Target: DUF3846 domain-containing protein, from *Dietzia*: MGTTGLLVGADGTLAAVTVAQANGSHLASMYSHIGCRTVDVISVSTNAGTLDVWVDDEGAFTAAQNVIMSAVLTALTGHSALTFGNALILTSNDEGETLSLTAEQRHLITEVHKVAQAIPGVQDEIEAATLDAILAGRY
Starting nanobody, the first parent, numbered sequentially along the chain: QVQLQESGGGLVQAGGSLRLSCAASGSITNVVSMTWYRQAPGKQREWVATMEANGDLSYASSVEGRFTLSRDNAKNTVYLQMNSLKPEDTAVYYCNLWTEGAQYWGQGTQVTVSS

Structure prediction before any mutation:
């Protein structure tokens, strides 16, 4: 059985994904879902517990801005945030062990994602970010 | 394609019980979870209870001890037994199925608890 997370696509999509372990590590599966060679993590404390947002460590140079994930992070933290490429959300315990999202955490992410998608003009911003990345040779 | 059908809603007096059903049909693969949500007029949608693919159950604190999930594998149906109902439980109840890659929603069933 794998570890269940949510993938927030740079195209504005939200999907449940299974993140497999190999040799005690989730990294290969994270690389595959995100589409990267190295990852970074942004950890957020919420009323539903810790959310770990895994992204391409080099995404600012290799991928389009993820307008929706950036809006979600800004809403959750109250601070301006920028993310690039697909983002994979999981949780962790106090020992740093990567764990499946709880049902409450999946609900929170889904609701904030829905609110972010309703922001006026956000779809145009998603399309512009994708075009900018293509013109810069990132895709 | 997956379709979800809720049933079992209705009008009941406080302290009473109802059993909601969510029947799933279509090509169902790679299930992650099946969740009941509810939404009262003018309020945000609220998570109620979830059955994970492995059978683990979780409940919102507002319903724990009063609501119970169960399933009938032969019918691809999940049930929400609601006991000791309160007026605060009045809402449209929605079932949600997460599979890898997609979510599916039912149309909802109204539950009204009168005092």
């Amino acid at each position: 059985m794998g570890t269940t997370g949510l993938l927030v696509g740079a195209d504005g999509t939200l999907a449940a994904v299974t993140v497999a372990q190999a040799n005690g590590s989730h990294l290969a599966s994270m690389y595959s879902h995100i589409g990267c060679r190295t990852v970074d993590v942004i950890s957020v404390s919420t009323n539903a517990g810790t959310l770990d947002v895994w992204v391409d460590d080099e995404g600012a140079f290799t991928a389009a801005q993820n307008v929706i994930m950036s809006a979600v992070l800004t809403a959750l933290t109250g601070h301006s945030a920028l993310t690039f490429g697909n983002a994979l959300i999981l949780t962790s315990n106090d020992e740093g062990e990567t764990l499946s999202l709880t049902a409450e955490q999946r609900h929170l992410i889904t609701e904030v994602h829905k609110v972010a998608q309703a922001i006026p003009g956000v779809q145009d911003e998603i399309e512009a970010a994708t075009l900018d990345a293509i013109l810069a040779g990132r895709y | 394609q997956v379709q979800l059908q809720e049933s079992g809603g209705g009008l009941v007096q406080a302290g009473g019980s109802l059993r909601l059903s969510c029947a799933a049909s279509g090509s169902i693969t790679n299930v992650v979870s099946m969740t009941w949500y509810r939404q009262a007029p003018g309020k945000q949608r609220e998570w109620v209870a979830t059955m994970e693919a492995n059978g683990d159950l979780s409940y919102a604190s507002s319903v724990e001890g009063r609501f119970t999930l169960s399933r009938d594998n032969a019918k691809n149906t999940v049930y929400l037994q609601m006991n000791s109902l309160k007026p605060e439980d009045t809402a449209v109840y929605y079932c949600n199925l997460w599979t890898e890659g997609a979510q599916y929603w039912g149309q909802g069933t109204q539950v009204t608890v009168s005092s």

Every structure and binding effect described here is computed; none has been measured.

## Variant 1: T99M

T99M passes as a variant with a flat affinity flag: predicted binding is about the same as the parent's. Position 99 lies in CDR3, where the parent's T99 only grazes A16 of the target. M99 is longer and less polar, yet it makes the same slight contact, which probably explains why so little changes. The parent stays as it was, with T99.

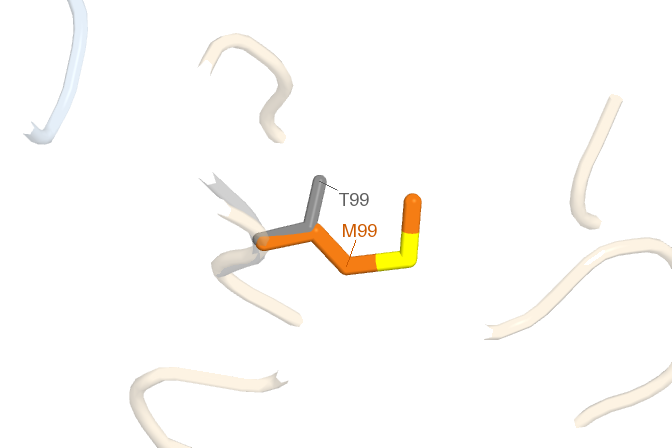
Close-up of T99M, with the old side chain in gray and the new one in orange; no target residue (these would be blue) is close enough to be drawn. In every panel, a dashed line is a polar contact in that particular model; the description keeps to bonds found in a majority of the models.

## Variant 2: S33Y/E100Y

Predicted binding to the target after S33Y/E100Y is reduced, tentatively. In the parent, S33 in CDR1 lightly touches target R106, while E100 in CDR3 hydrogen-bonds to target T18. The variant's placement is too uncertain for its new contacts to be read. Y100 lacks the carboxylate that E100 uses, so a lost bond to T18 may contribute, but the bulkier Y33 arrives at the same time and the two effects can't be separated. Neither edit is kept.

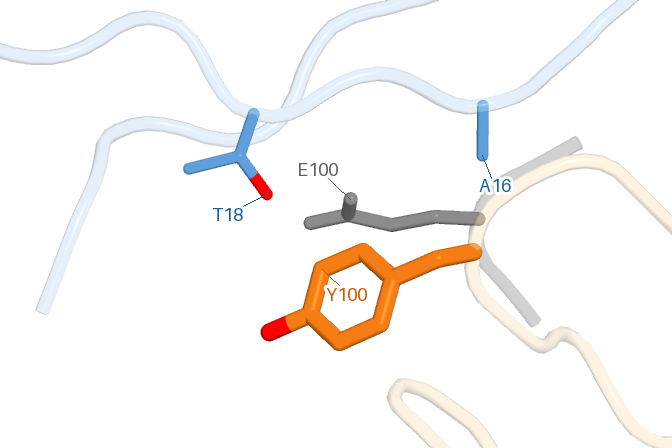
Close-up of E100Y, laid onto the parent's pose, with target residues A16 and T18.

## Variant 3: T99K

After T99K, the binder is predicted to hold on to the target more loosely than the parent does. This is the same CDR3 position as in the first variant, again tested alone. T99 has only its faint contact with target A16 to lose, and no dependable contact can be assigned to K99. A likely reason is charge: lysine brings a positive group towards a small nonpolar residue that offers it no partner, whereas uncharged methionine was tolerated. T99 remains in the parent.

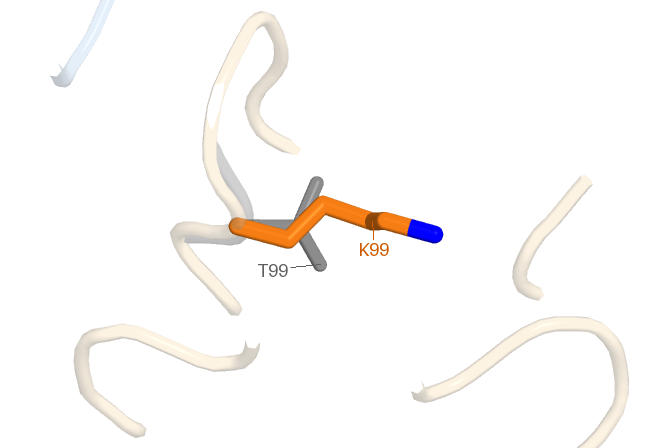
Close-up of T99K; no target residue is close enough to be drawn.

## Variant 4: V32N/S33G/T99M

The V32N/S33G/T99M variant should, by prediction, bind the target less avidly than the parent. V32 and S33 are neighbors in CDR1: V32 rests against target T4, and S33 brushes R106. The variant's own interface is not reliably placed. T99M made little difference alone, so suspicion shifts to the CDR1 pair, but nothing here separates V32N from S33G. All three edits are dropped.

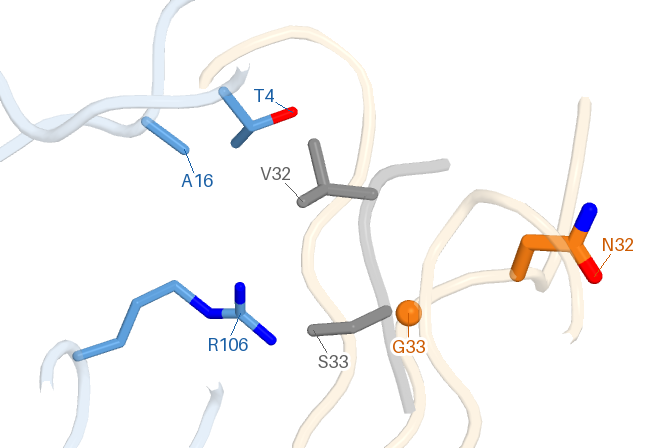
Close-up of V32N and S33G, laid onto the parent's pose, with target residues T4, A16 and R106.

## Variant 5: V32N/T50Y/A53G

It seems that V32N/T50Y/A53G, when placed in the parent, is unfavorable to predicted binding. V32 again gives up its contact with target T4. In CDR2, T50 sits against target A103, and Y50 puts a much larger aromatic side chain there; A53 has no steady contact with the target. The new arrangement is unclear, so the contacts don't show which edit is responsible. The parent is unchanged.

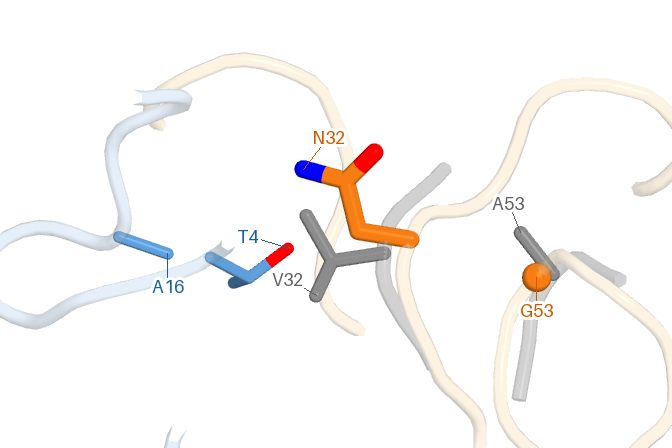
Close-up of V32N and A53G, laid onto the parent's pose, with target residues T4 and A16.

## Variant 6: S33G/T50Y/A53G

For S33G/T50Y/A53G the affinity flag is down: predicted binding is worse than the parent's. The CDR2 pair from the previous variant returns, now with S33G in CDR1 in place of V32N. S33 loses its small polar side chain near target R106, and T50 by target A103 again becomes tyrosine. No trustworthy contacts emerge for the new residues, and the shared edits do not reveal which one does the harm. None is carried forward.

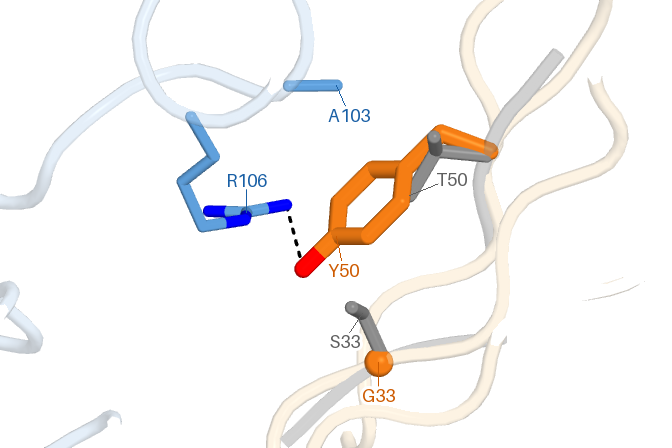
Close-up of T50Y and S33G, with target residues A103 and R106.

## Variant 7: S33K/T50V/E52R

Predicted binding to the target after S33K/T50V/E52R is reduced, tentatively. The parent's E52, in CDR2, forms a salt bridge with target R106, which S33 also touches. Both K33 and R52 bring positive charge towards that positive arginine, so repulsion is a plausible cause. T50V, beside target A103, changes a polar side chain for a nonpolar one of similar size, and its share is unknown. The variant's pose is uncertain, and the parent keeps S33, T50 and E52.

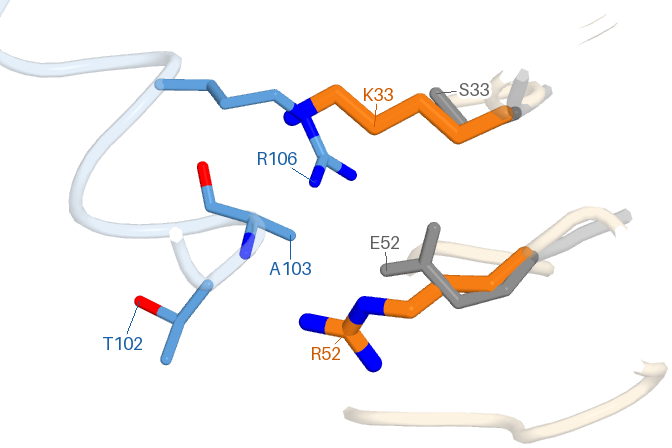
Close-up of S33K and E52R, laid onto the parent's pose, with target residues T102, A103 and R106.

## Variant 8: S33T/E52K/G101Y

After S33T/E52K/G101Y, the binder is predicted to hold on to the target more loosely than the parent does. E52K again reverses the charge that pairs with target R106, which may well be costly. G101, in CDR3, bonds backbone to backbone with target A16, and tyrosine adds a large side chain at that close contact. S33T is the mildest change, adding one methyl group. With no reliable view of the new interface, the loss can't be divided among them, and all three are set aside.

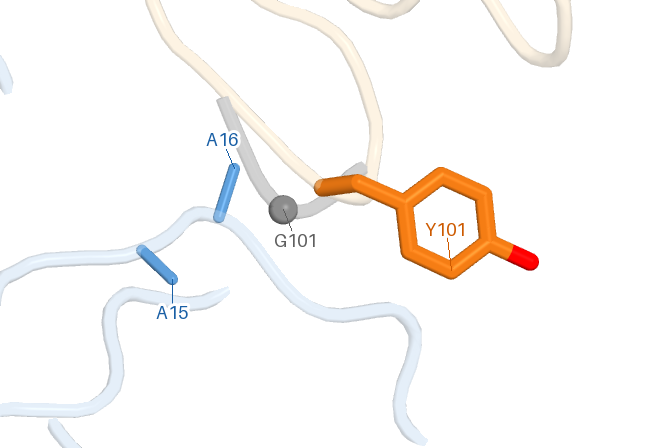
Close-up of G101Y, laid onto the parent's pose, with target residues A15 and A16.

## Variant 9: V32N/A53G/A102P

The V32N/A53G/A102P variant should bind the target far more avidly than the parent, according to the prediction. N32 still rests on target T4 and now reaches A16 as well. The unchanged E100 gains contact with target V17 and a hydrogen bond from its side chain to the backbone of T18. Neither G53 in CDR2 nor P102 in CDR3 steadily touches the target. The added contacts fit the gain, but the edits came together, so none can be credited alone. All three enter the new parent.

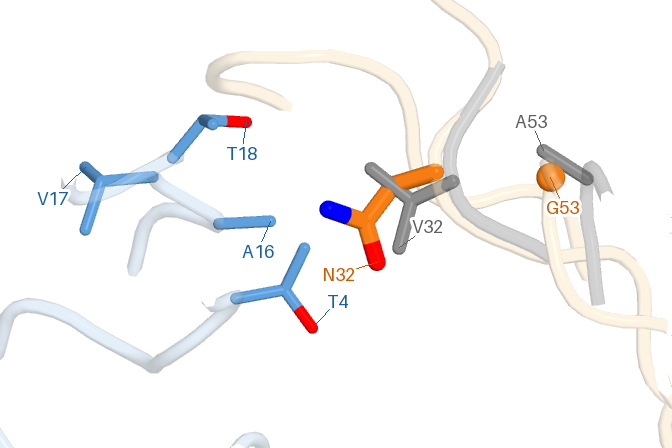
Close-up of V32N and A53G, with target residues T4, A16, V17 and T18.

## Variant 10: T50Y/T99M

It seems that T50Y/T99M, when placed in the parent, is favorable to predicted binding. Y50 keeps the contact with target A103 and adds both packing and a hydrogen bond to R106. N32 now hydrogen-bonds to R106 and to the backbone of V17, while E52 loses its salt bridge with R106. M99 grazes A16 just as T99 did. Tyrosine's larger, partly polar ring probably suits this spot, though T50Y is not tested alone. Both edits join the parent.

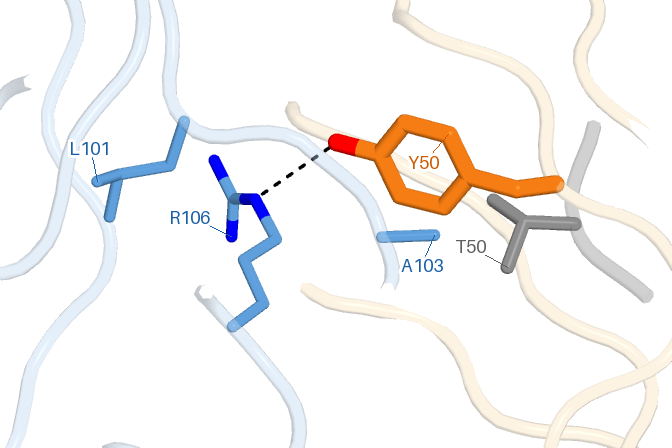
Close-up of T50Y, with target residues L101, A103 and R106.

## Variant 11: S33G

S33G draws a down flag for affinity, and a strong one: predicted binding is far worse than the parent's. This time the CDR1 edit stands alone, so the drop belongs to it. Glycine removes the serine's small polar side chain, but that side chain only lightly touched target R106. The recorded contacts therefore don't explain so large a loss, and the variant's own pose is unclear. S33 stays.

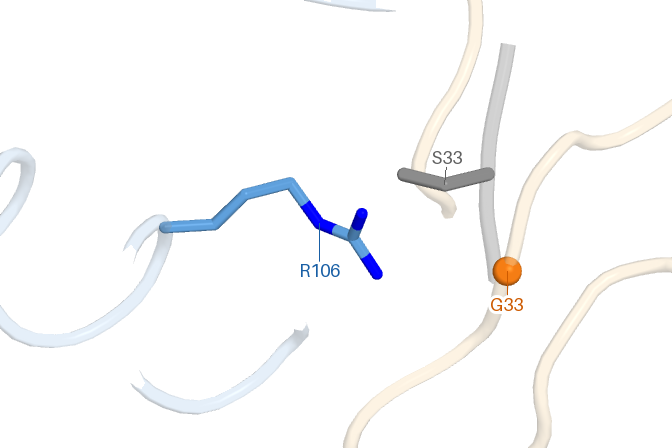
Close-up of S33G, with target residue R106.

## Variant 12: Y50E

Predicted binding to the target after Y50E is greatly reduced, tentatively. E50 still sits against target A103 and exchanges tyrosine's hydrogen bond to R106 for a salt bridge. However, N32 loses its hydrogen bonds to R106 and to the backbone of V17. The inference is that opposite charge alone does not make up for the lost aromatic ring and the disturbed neighbor. Y50 is retained in the parent.

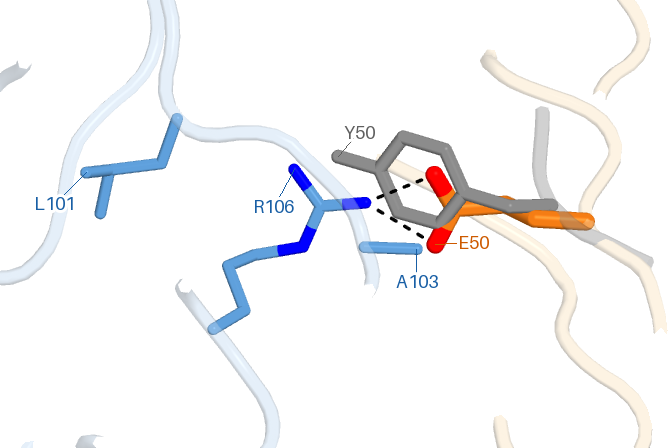
Close-up of Y50E, with target residues L101, A103 and R106.

## Variant 13: E52T/E100N

After E52T/E100N, the binder is predicted to hold on to the target much more loosely than the parent does. E52 now only skims target T4, S100 and L101, whereas E100 lies against V17 and T18 and hydrogen-bonds to T18's side chain and backbone. N100 is polar but shorter and uncharged, so it may not keep those bonds. The new contacts are unresolved and E52T may also matter. Both glutamates stay.

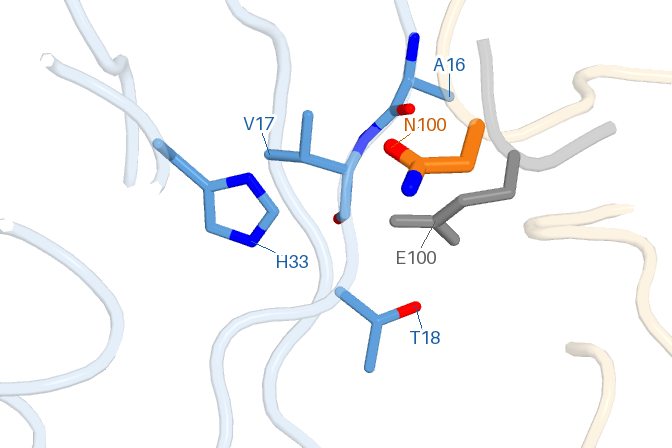
Close-up of E100N, laid onto the parent's pose, with target residues A16, V17, T18 and H33.

## Variant 14: E52M/M99L/E100L

The E52M/M99L/E100L variant should bind the target far less avidly than the parent, by prediction. L100 can still offer nonpolar contact to target V17, but its side chain cannot hydrogen-bond to T18, a likely part of the loss. E52M removes another negative charge, and M99L reshapes a side chain that barely meets A16. The pose is not dependable, so their separate effects remain open. The parent is unchanged.

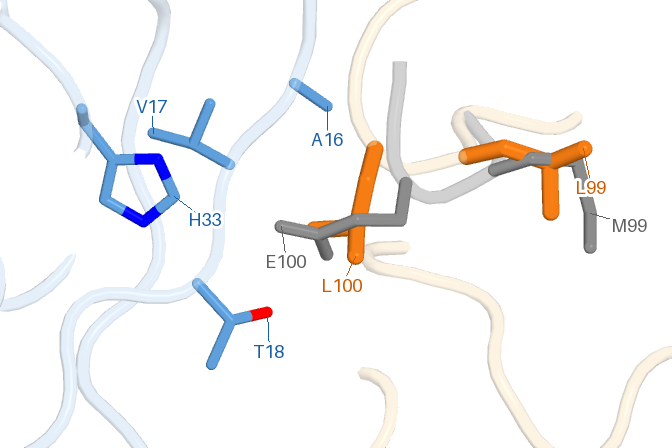
Close-up of E100L and M99L, laid onto the parent's pose, with target residues A16, V17, T18 and H33.

## Variant 15: Y50F/E52M

It seems that Y50F/E52M, when placed in the parent, is strongly unfavorable to predicted binding. F50 keeps the aromatic ring but lacks the hydroxyl group, so it cannot repeat Y50's side-chain hydrogen bond to target R106. That may explain some of the drop. E52M, beside target T4, S100 and L101, accompanies it again, and without a confident interface the blame can't be assigned. Neither edit is adopted.

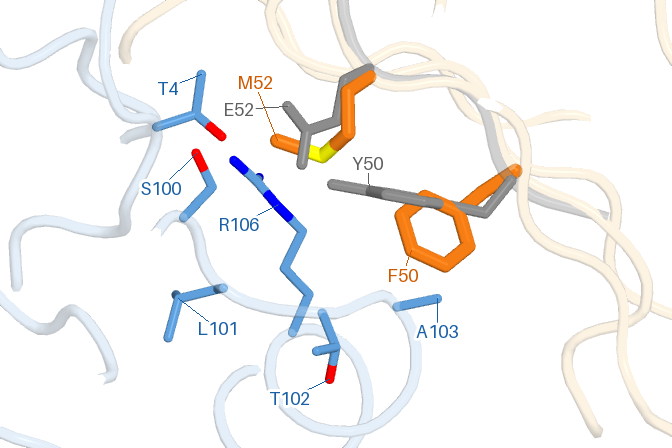
Close-up of Y50F and E52M, laid onto the parent's pose, with target residues T4, S100, L101, T102, A103 and R106.

## Variant 16: Q103E

Q103E receives an up flag for affinity: predicted binding is better than the parent's. Position 103 is in CDR3, and E103 touches target T110 as lightly as Q103 did. Y50 even loses its packing on R106. The edit adds a negative charge at nearly the same size, but no charged partner appears, so the contacts leave the gain unexplained. As a single edit, it does earn the credit, and it is carried forward.

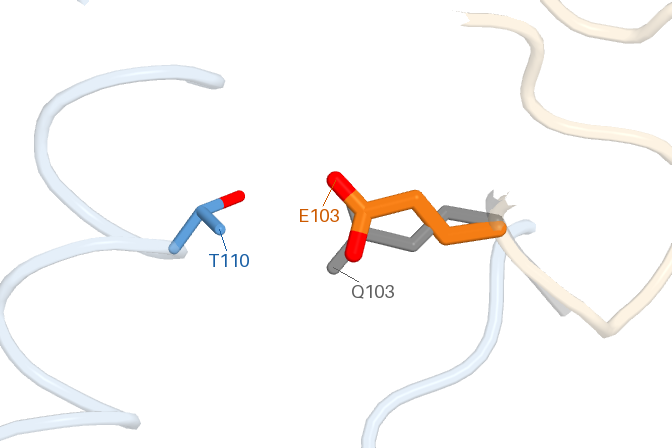
Close-up of Q103E, with target residue T110.

## The final design

The last parent is the overall best, and it is predicted to bind far better than the starting nanobody. It carries V32N, T50Y, A53G, T99M, A102P and Q103E: QVQLQESGGGLVQAGGSLRLSCAASGSITNVNSMTWYRQAPGKQREWVAYMEGNGDLSYASSVEGRFTLSRDNAKNTVYLQMNSLKPEDTAVYYCNLWMEGPEYWGQGTQVTVSS

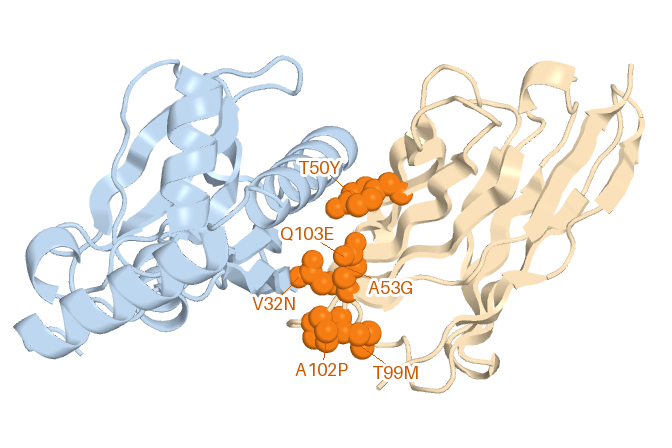
The whole final complex, with the target in pale blue, the binder in pale orange and the side chains that differ from the start as orange spheres.

## What this target wants from a binder

The predictions favor a nonpolar, aromatic anchor in CDR3: W98 lies against target L6, L14, A15 and A16. Framework Y37 and W47 add aromatic contacts with H107 and with A103 and E104. None of these three was varied, so their importance is inferred from contacts alone.

Around that anchor, polar side chains matter. N32 contacts T4 and A16 and hydrogen-bonds to T18, R106 and the backbone of V17, although V32N also appeared in losing combinations. At position 50, tyrosine looks best in the final setting, where it meets T102 and A103 and bonds to R106; glutamate alone is much worse, and phenylalanine lost alongside E52M. E100 is best left as glutamate, since its tyrosine, asparagine and leucine replacements all lost, though always with other edits.

Keeping S33 is also favored: glycine alone is far worse, and every other replacement lost in company. Position 99 tolerates methionine but not lysine. Positive charge at position 52, facing R106, is best avoided, as is a bulky side chain at G101, though both cautions rest on combined edits. E103 is a favorable choice whose reason remains unclear.